The binder covered a methionine-rich, largely helical surface of a bacterial SCP2 domain-containing protein. It was a minibinder of 69 residues that met the target mainly through its first two helices. Nothing was measured in the laboratory: all structures and binding outcomes were computed predictions.

Target sequence: MTALPPATTSAKEFLENWLPKAIAAAGLPENAKTVEVKLGIRLEGDGGGDWIFHLREGAVTVNPGPTEEAAFTLIQSVVDWRGALWEGRGGAFGKQASGLFRPNSPEQQTGPAGRPMDPAALGRLQALRGMIRMVVAGGSTGDWKVNFKLGPGPIPAEPSTTVTISAEDASAMERGELDPMQAFMAGRIQIAGDMALMMQMQAATM

Starting binder sequence: GPEARKELLQYARERIRAVPLAKNPAKSARFGIAYLEELFREFPDWDEEDRELRREDIEFLREVIRRNQ

Co-folded model of the target and the binder:
């Protein structure tokens, strides 16, 4: 059983030691064994840092280092990263964003777009550029945020697109009680900035 | 690919049918129109059938706005 380590585990110990070993023990899906990709992880604040998650030939290593070479980078505060992993924060957004860090979870098996890992879809995603910020607003412990940067290079100062949903609605989506498109058309998901990037991501993963 | 765009259009169309039942139908209709306009702007190569579906849905949503001013 792949249980998370205690919440007191440092991000360094979690990412560099626990996570690669837990992934190796759980095994990767067959289609992930032919994929090579570098994913950047920047955790901001006390106990944070920069790491490269490198998937190659069915094995994962995570090492400290600059994120600029990564095809995709996750940027998040340490507090919000821990909140999604150990405190259930972020609802549907938190569950998807934390899937990388939960070996053998449904979210890890479905990849970043919530669909089975597909090398062709990954290739189409790697052609996209920009940064999307997802915000879950108004939770009991404050707002929860994550950024996803597409493509290599420096992390932009501002996102291309910000997607905001209430904590209540994010929880309803997590339970399957609120469809994302219906939420958007009801005005329950606010999108600021580049809507075209959102649509490009949708098309790339279908 | 062209199939992915058609799936997005179909997905949106299914939700558009529920717009009149939303808490604020006029607001929801405006978001639906915005989605359709951006989808067709981002992916400009649609066949005539899909362009006709877009026209039909936008007219439907405009009527929802008129009825719920």
């Amino acid at each position: 059983m792949t249980a998370l380590p205690p919440a007191t585990t440092s991000a360094k110990e979690f990412l560099e030691n626990w996570l690669p070993k837990a992934i190796a023990a759980a095994g990767l899906p067959e289609n992930a064994k032919t994929v090579e990709v570098k994913l950047g992880i920047r955790l901001e604040g006390d106990g944070g840092g920069d790491w490269i998650f490198h998937l190659r030939e069915g094995a994962v290593t995570v090492n400290p280092g600059p994120t600029e070479e990564a095809a995709f980078t996750l940027i998040q505060s340490v507090v919000d990263w821990r909140g999604a992993l150990w405190e259930g924060r972020g609802g549907a957004f938190g569950k998807q964003a934390s899937g990388l860090f939960r070996p053998n979870s449904p979210e890890q098996q479905t990849g970043p777009a919530g669909r089975p890992m597909d090398p062709a879809a990954l290739g189409r995603l790697q052609a996209l550029r920009g940064m999307i910020r997802m915000v879950v607003a108004g939770g009991s412990t404050g707002d929860w945020k994550v950024n996803f940067k597409l493509g290599p290079g420096p992390i932009p100062a501002e996102p291309s697109t910000t997607v905001t949903i209430s904590a209540e609605d994010a929880s309803a989506m997590e339970r399957g009680e609120l469809d994302p498109m219906q939420a958007f058309m009801a005005g329950r998901i606010q999108i600021a900035g580049d809507m075209a990037l959102m649509m490009q991501m949708q098309a790339a993963t279908m | 690919g062209p199939e992915a765009r058609k799936e997005l259009l179909q997905y949106a169309r299914e939700r558009i049918r529920a717009v009149p039942l939303a808490k604020n139908p006029a607001k929801s209709a405006r978001f639906g129109i915005a989605y359709l306009e951006e989808l067709f702007r981002e992916f400009p190569d649609w066949d005539e059938e899909d362009r006709e579906l877009r026209r039909e849905d936008i007219e439907f949503l405009r009527e929802v706005i008129r009825r719920n001013q």

## Variant 1: position 31

The first variant had glutamate in place of Phe31, a second-helix residue that lay against the target's Phe184, Met185 and Gly187. This sequence was predicted to bind more loosely than the starting design. No reliable pose emerged, possibly because a short, negatively charged side chain suited this mostly nonpolar patch poorly.

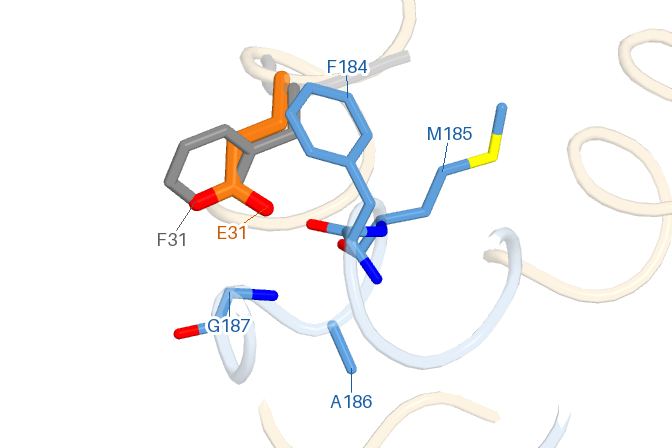
Glutamate in place of Phe31, overlaid on the earlier pose near Phe184, Met185 and Gly187, with the old side chain gray, the new one orange and target residues blue. Only one of the repeated predictions is pictured each time, with dashes for its possible hydrogen bonds; the discussion ignores those that don't recur across predictions.

## Variant 2: position 4

Glycine went in place of Ala4, which rested on the target's Ala203 from the first helix. Next to the starting design, this variant was modelled to bind better, and it became the best design so far. Gly4 only grazed Ala203 and Met206, while the binder's Tyr11 gained packing against the target's Asp179. Removing the methyl group may have let the helix settle differently.

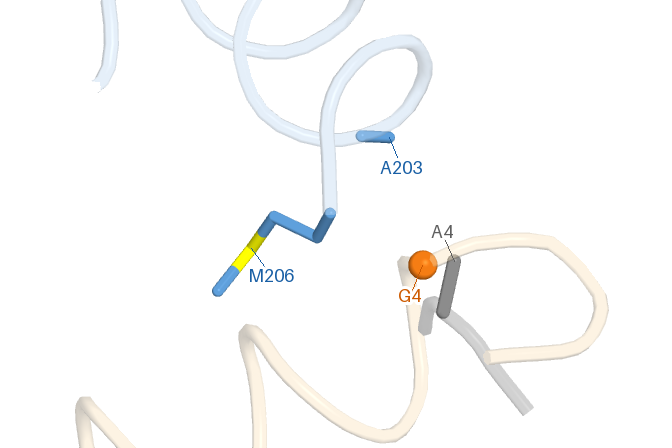
Glycine in place of Ala4, with the target's Ala203 and Met206.

## Variant 3: positions 7, 11 and 15

This variant put serine in place of Glu7, phenylalanine in place of Tyr11 and leucine in place of Arg15. On the target, Glu7 had touched Met206, Tyr11 had hydrogen-bonded to Asp179 and the Met181 backbone, and Arg15 had formed a salt bridge with Asp179. Against the best design so far, the trio lost heavily on predicted binding and gave no dependable pose. Both polar links to Asp179 were removed together, a plausible cause, although no single mutation could be blamed.

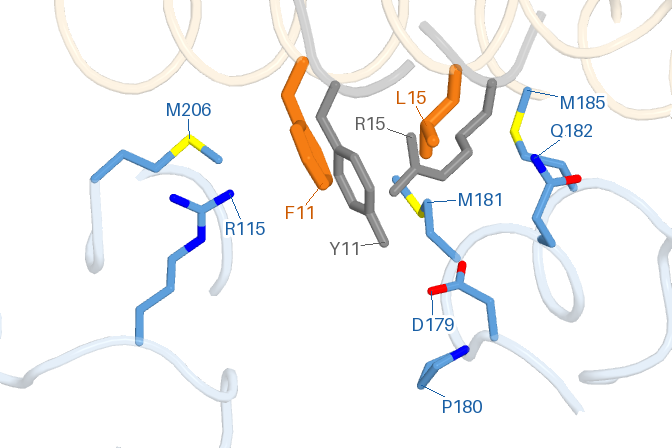
Phenylalanine in place of Tyr11 and leucine in place of Arg15, with target residues including Asp179, Met181 and Gln182.

## Variant 4: positions 3, 7 and 19

Leucine went in place of both Glu3 and Glu7, and alanine in place of Val19. Glu3 had no lasting target contact, Glu7 lay on the target's Met206, and Val19 brushed its Met185. Predicted affinity was far lower than for the best design so far. The complex could not be modelled with confidence, and the few contacts at stake did not explain so large a loss.

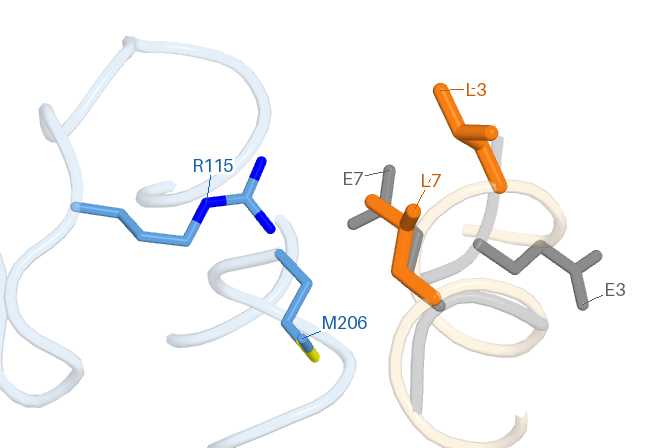
Leucine in place of Glu3 and Glu7, overlaid on the earlier pose, with the target's Arg115 and Met206.

## Variant 5: position 46

Alanine went in place of Trp46, a loop residue with no persistent target contact. The computed verdict was a severely impaired binder, with no trustworthy pose. Interface contacts offered no explanation, but the large indole ring may have supported the binder's own fold.

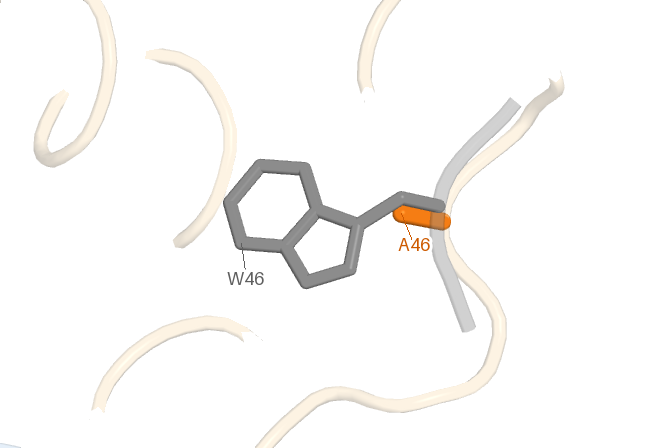
Alanine in place of Trp46, with no target residue near enough to show.

## Variant 6: positions 7, 22 and 35

This variant had lysine in place of Glu7, methionine in place of Ala22 and phenylalanine in place of Tyr35. Glu7 had touched the target's Met206, Ala22 sat in a loop without a regular partner, and Tyr35 lay on the target's Met181, Phe184 and Met199. The sequence was predicted to bind more tightly than the best design so far, and all three mutations were carried forward.

Lys7 stayed against Met206 and added a hydrogen bond to its backbone, Met22 reached the target's Gln182 and Met185, and Phe35 kept the tyrosine's partners. The binder's Leu8 lost contact with the target's Ala203. Wider coverage and a less polar ring among the methionines could each have helped, but their effects were not separated.

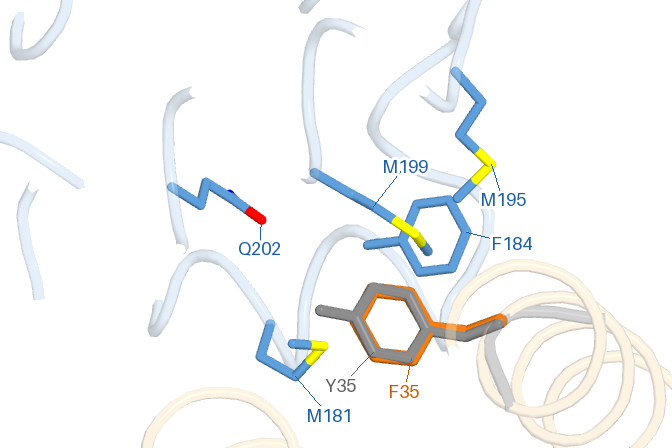
Phenylalanine in place of Tyr35, with target residues including Met181, Phe184 and Met199.

## Variant 7: position 10

Arginine went in place of Gln10, a first-helix residue that did not consistently reach the target. Next to the best design so far, the variant was expected to bind worse. Arg10 found no partner either, and the binder's Met22 gained contact with the target's Ala186, so the contacts left the loss unexplained.

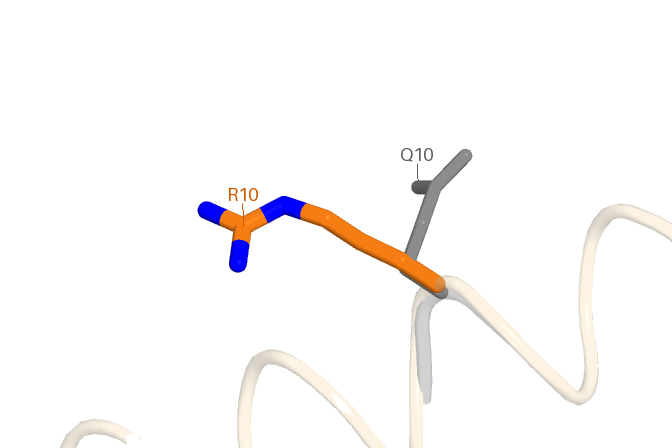
Arginine in place of Gln10, with no target residue within drawing range.

## Variant 8: position 18

Lysine went in place of Ala18, also in the first helix and without a stable target contact. Against the best design so far, it roughly tied on predicted binding and was not kept. Lys18 just skimmed the target's Gln182, apparently too lightly to matter.

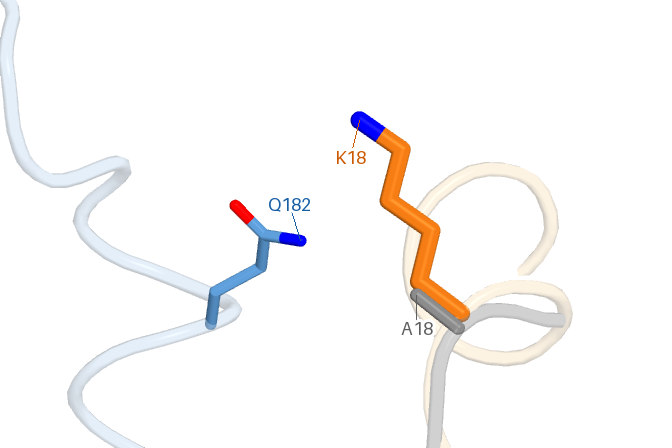
Lysine in place of Ala18, with the target's Gln182.

## Variant 9: position 39

Phenylalanine went in place of Leu39, which met the target's Met199 from the second helix. Computed affinity was much lower than for the best design so far. Phe39 still touched Met199, but the binder's Ala12, Phe31 and Phe43 lost their respective contacts with the target's Met181, Phe184 and Ala203. The bulkier ring probably disturbed the fit across both helices.

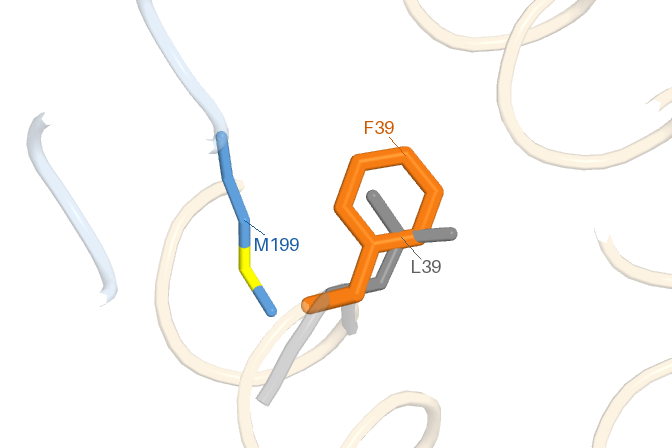
Phenylalanine in place of Leu39, with the target's Met199.

## Variant 10: position 38

Proline went in place of Glu38, which lay along the target's Met195 and Met199. The predicted verdict was a much weaker binder. Pro38 kept both contacts, but the binder's Glu42, a turn further on, stopped packing against the target's Gln200. Proline cannot donate a backbone hydrogen bond and likely distorted the second helix.

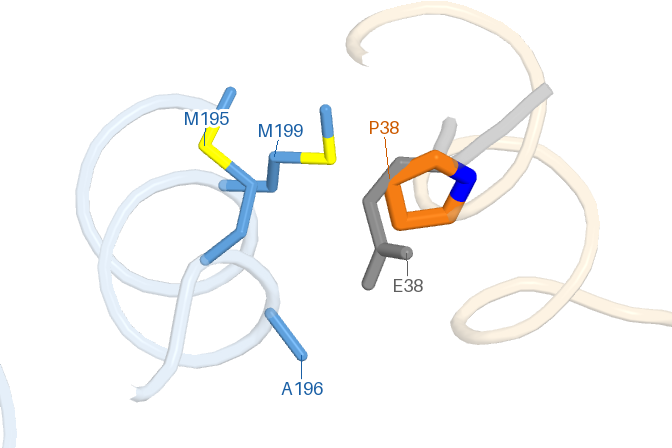
Proline in place of Glu38, with the target's Met195, Ala196 and Met199.

## Variant 11: position 12

Glutamate went in place of Ala12, whose methyl group sat against the target's Met181. This sequence was predicted to bind far more loosely than the best design so far, and its pose was uncertain. A larger, charged side chain probably could not be accommodated in that close nonpolar contact.

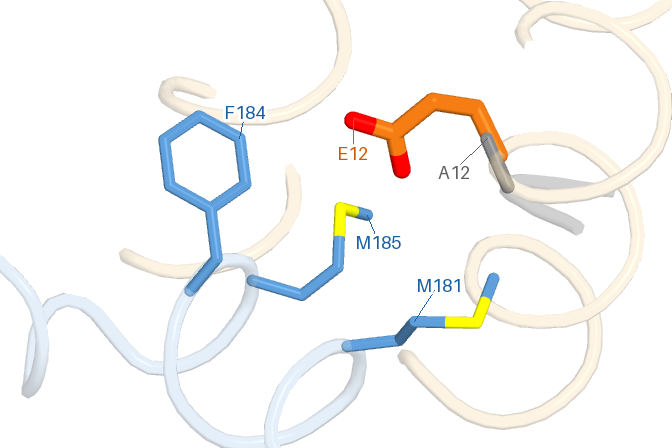
Glutamate in place of Ala12, with the target's Met181, Phe184 and Met185.

## Variant 12: positions 4, 11 and 22

This variant had alanine in place of Gly4, phenylalanine in place of Tyr11 and leucine in place of Met22. On the target, Gly4 had grazed Ala203 and Met206, Tyr11 had hydrogen-bonded to Asp179 and the Met181 backbone, and Met22 had covered Gln182 and Met185. Next to the best design so far, it was modelled to bind far worse, without a credible pose. As in variant 3, the Tyr11 hydroxyl was missing, which made it a suspect. However, that mutation was never tested alone, and this variant also undid the favorable glycine.

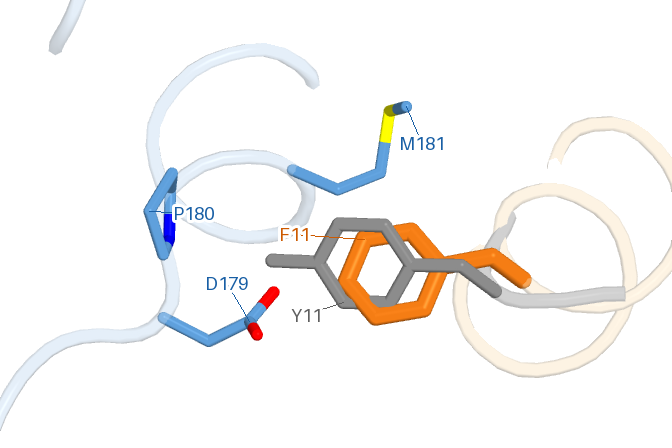
Phenylalanine in place of Tyr11, with the target's Asp179, Pro180 and Met181.

## Variant 13: position 15

Alanine went in place of Arg15, which formed the salt bridge with the target's Asp179 and lay against Met181 and Gln182. Against the best design so far, it won on predicted binding and was carried forward. Ala15 touched Met181, Gln182 and now Met185. The binder's Met22 gained the target's Ala186, while Phe31 lost Phe184. The salt bridge was thus dispensable here, and a small side chain may have allowed a snugger fit.

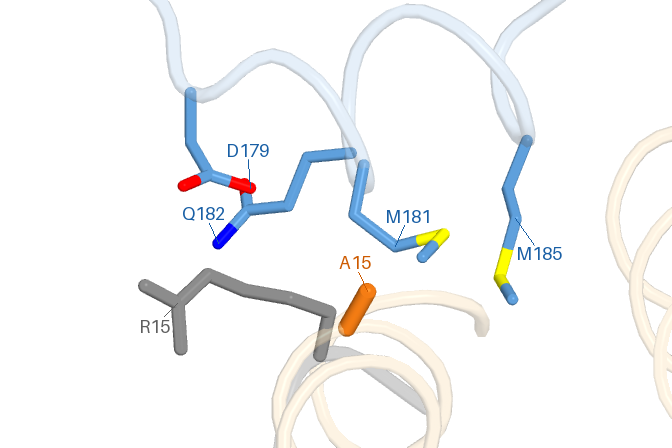
Alanine in place of Arg15, with the target's Asp179, Met181, Gln182 and Met185.

## Variant 14: position 18

Lysine was tried again in place of Ala18, which by now rested on the target's Gln182. Predicted affinity was higher than for the best design so far, and the lysine was kept. Lys18 packed against Gln182, which it had only skimmed in variant 8. Removing Arg15, one turn away, may have freed room or relieved repulsion between positive charges.

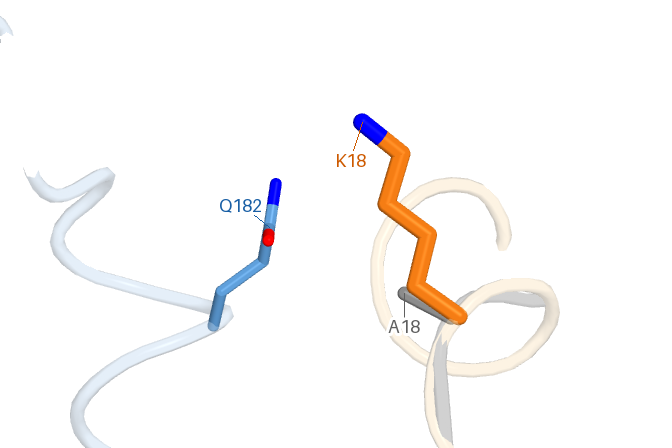
Lysine in place of Ala18, beside the target's Gln182.

## Variant 15: positions 31, 34 and 40

This variant had arginine in place of Phe31, glycine in place of Ala34 and leucine in place of Phe40. Phe31 had covered the target's Met185 and Gly187, while the other two made no sustained target contact. The computed verdict was an impaired binder. Arg31 touched Gly187 and hydrogen-bonded to the backbone of the target's Phe184 and Ile189, but neither it nor the binder's Ala15 still packed on Met185. Gly34 and Leu40 stayed off the target and might have weakened the second helix or its internal packing.

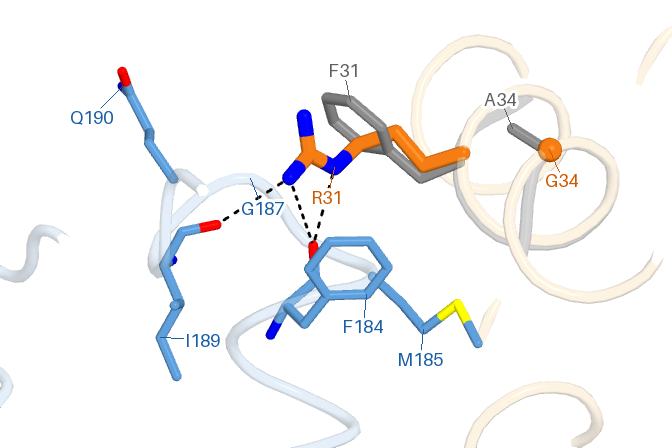
Arginine in place of Phe31 and glycine in place of Ala34, with target residues including Phe184, Met185, Gly187 and Ile189.

## Variant 16: positions 35, 38 and 42

Glutamate went in place of Phe35, histidine in place of Glu38 and glycine in place of Glu42. On the target, Phe35 had contacted Met181, Phe184 and Met199, Glu38 had lined Met195 and Met199, and Glu42 had touched Ala196 and hydrogen-bonded to Gln200. The sequence was predicted to bind much more loosely than the best design so far, and no convincing pose was found. A charge in the nonpolar center, a lost hydrogen bond and a helix-weakening glycine could all have contributed.

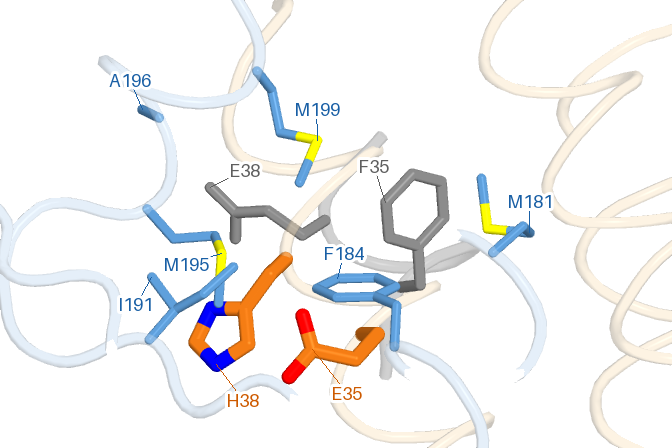
Glutamate in place of Phe35 and histidine in place of Glu38, with target residues including Met181, Phe184, Met195 and Met199.

## Variant 17: position 31

Arginine alone went in place of Phe31, which lay on the target's Met185 and Gly187. Next to the best design so far, the variant was expected to bind about equally well, and it was not adopted. Arg31 kept both contacts and hydrogen-bonded to the backbone of the target's Phe184 and Ile189. Unlike glutamate, arginine offered a long aliphatic stem and hydrogen-bond donors, which probably compensated for the ring. This suggested that the loss in variant 15 involved Gly34, Leu40 or the combination of mutations.

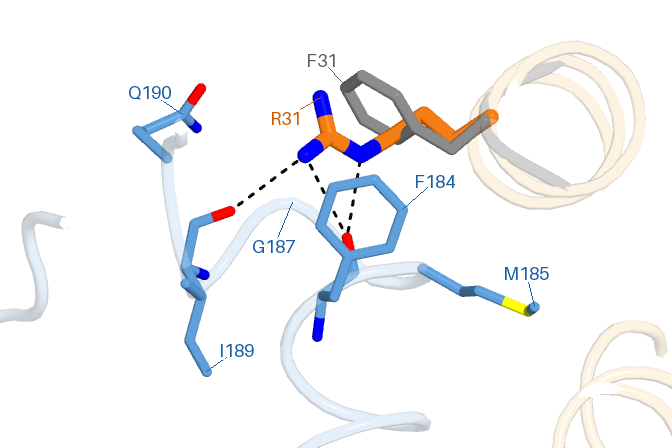
Arginine in place of Phe31, with target residues including Phe184, Met185, Gly187 and Ile189.

## The best design and what the target favored

Variant 14 was the best overall, carrying Gly4, Lys7, Ala15, Lys18, Met22 and Phe35. It was predicted to bind far better than the starting design, through a confidently modelled interface.

Final binder sequence: GPEGRKKLLQYAREAIRKVPLMKNPAKSARFGIAFLEELFREFPDWDEEDRELRREDIEFLREVIRRNQ

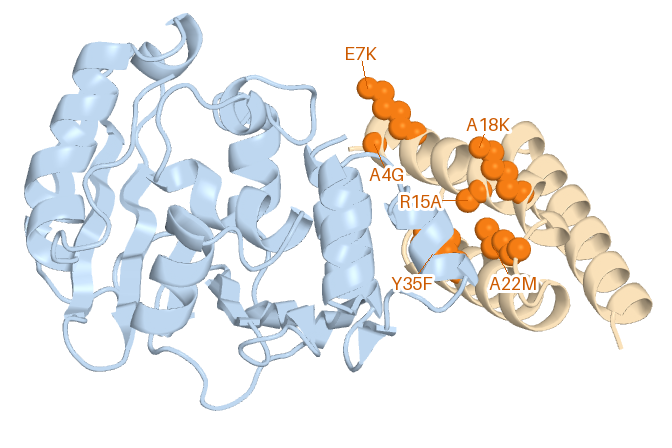
The final complex, with the target pale blue, the binder pale orange and side chains that differ from the start as orange spheres.

The predictions favored a closely fitted nonpolar center over the target's Met181, Phe184, Met185 and Met199. On the binder, that meant small side chains at 12 and 15, an aromatic ring at 35 and leucine at 39, flanked by Leu8, Ile16 and Phe43, which were never varied. Around this center, the best design used Tyr11 to hydrogen-bond to the target's Asp179 and Met181 backbone, and Glu42 to bond to its Gln200, though neither was tested alone.

At the edges, the predictions preferred glycine at 4 and, once position 15 was alanine, lysine at 18. Lys7 and Met22 supplied long side chains that reached the target, but earned credit only together with Phe35. Position 31 accepted phenylalanine or arginine. The predictions argued against glutamate at 12 or 31, a bulky ring at 39, proline within the second helix, arginine at 10 and trimming Trp46, even though those last two positions lay off the interface.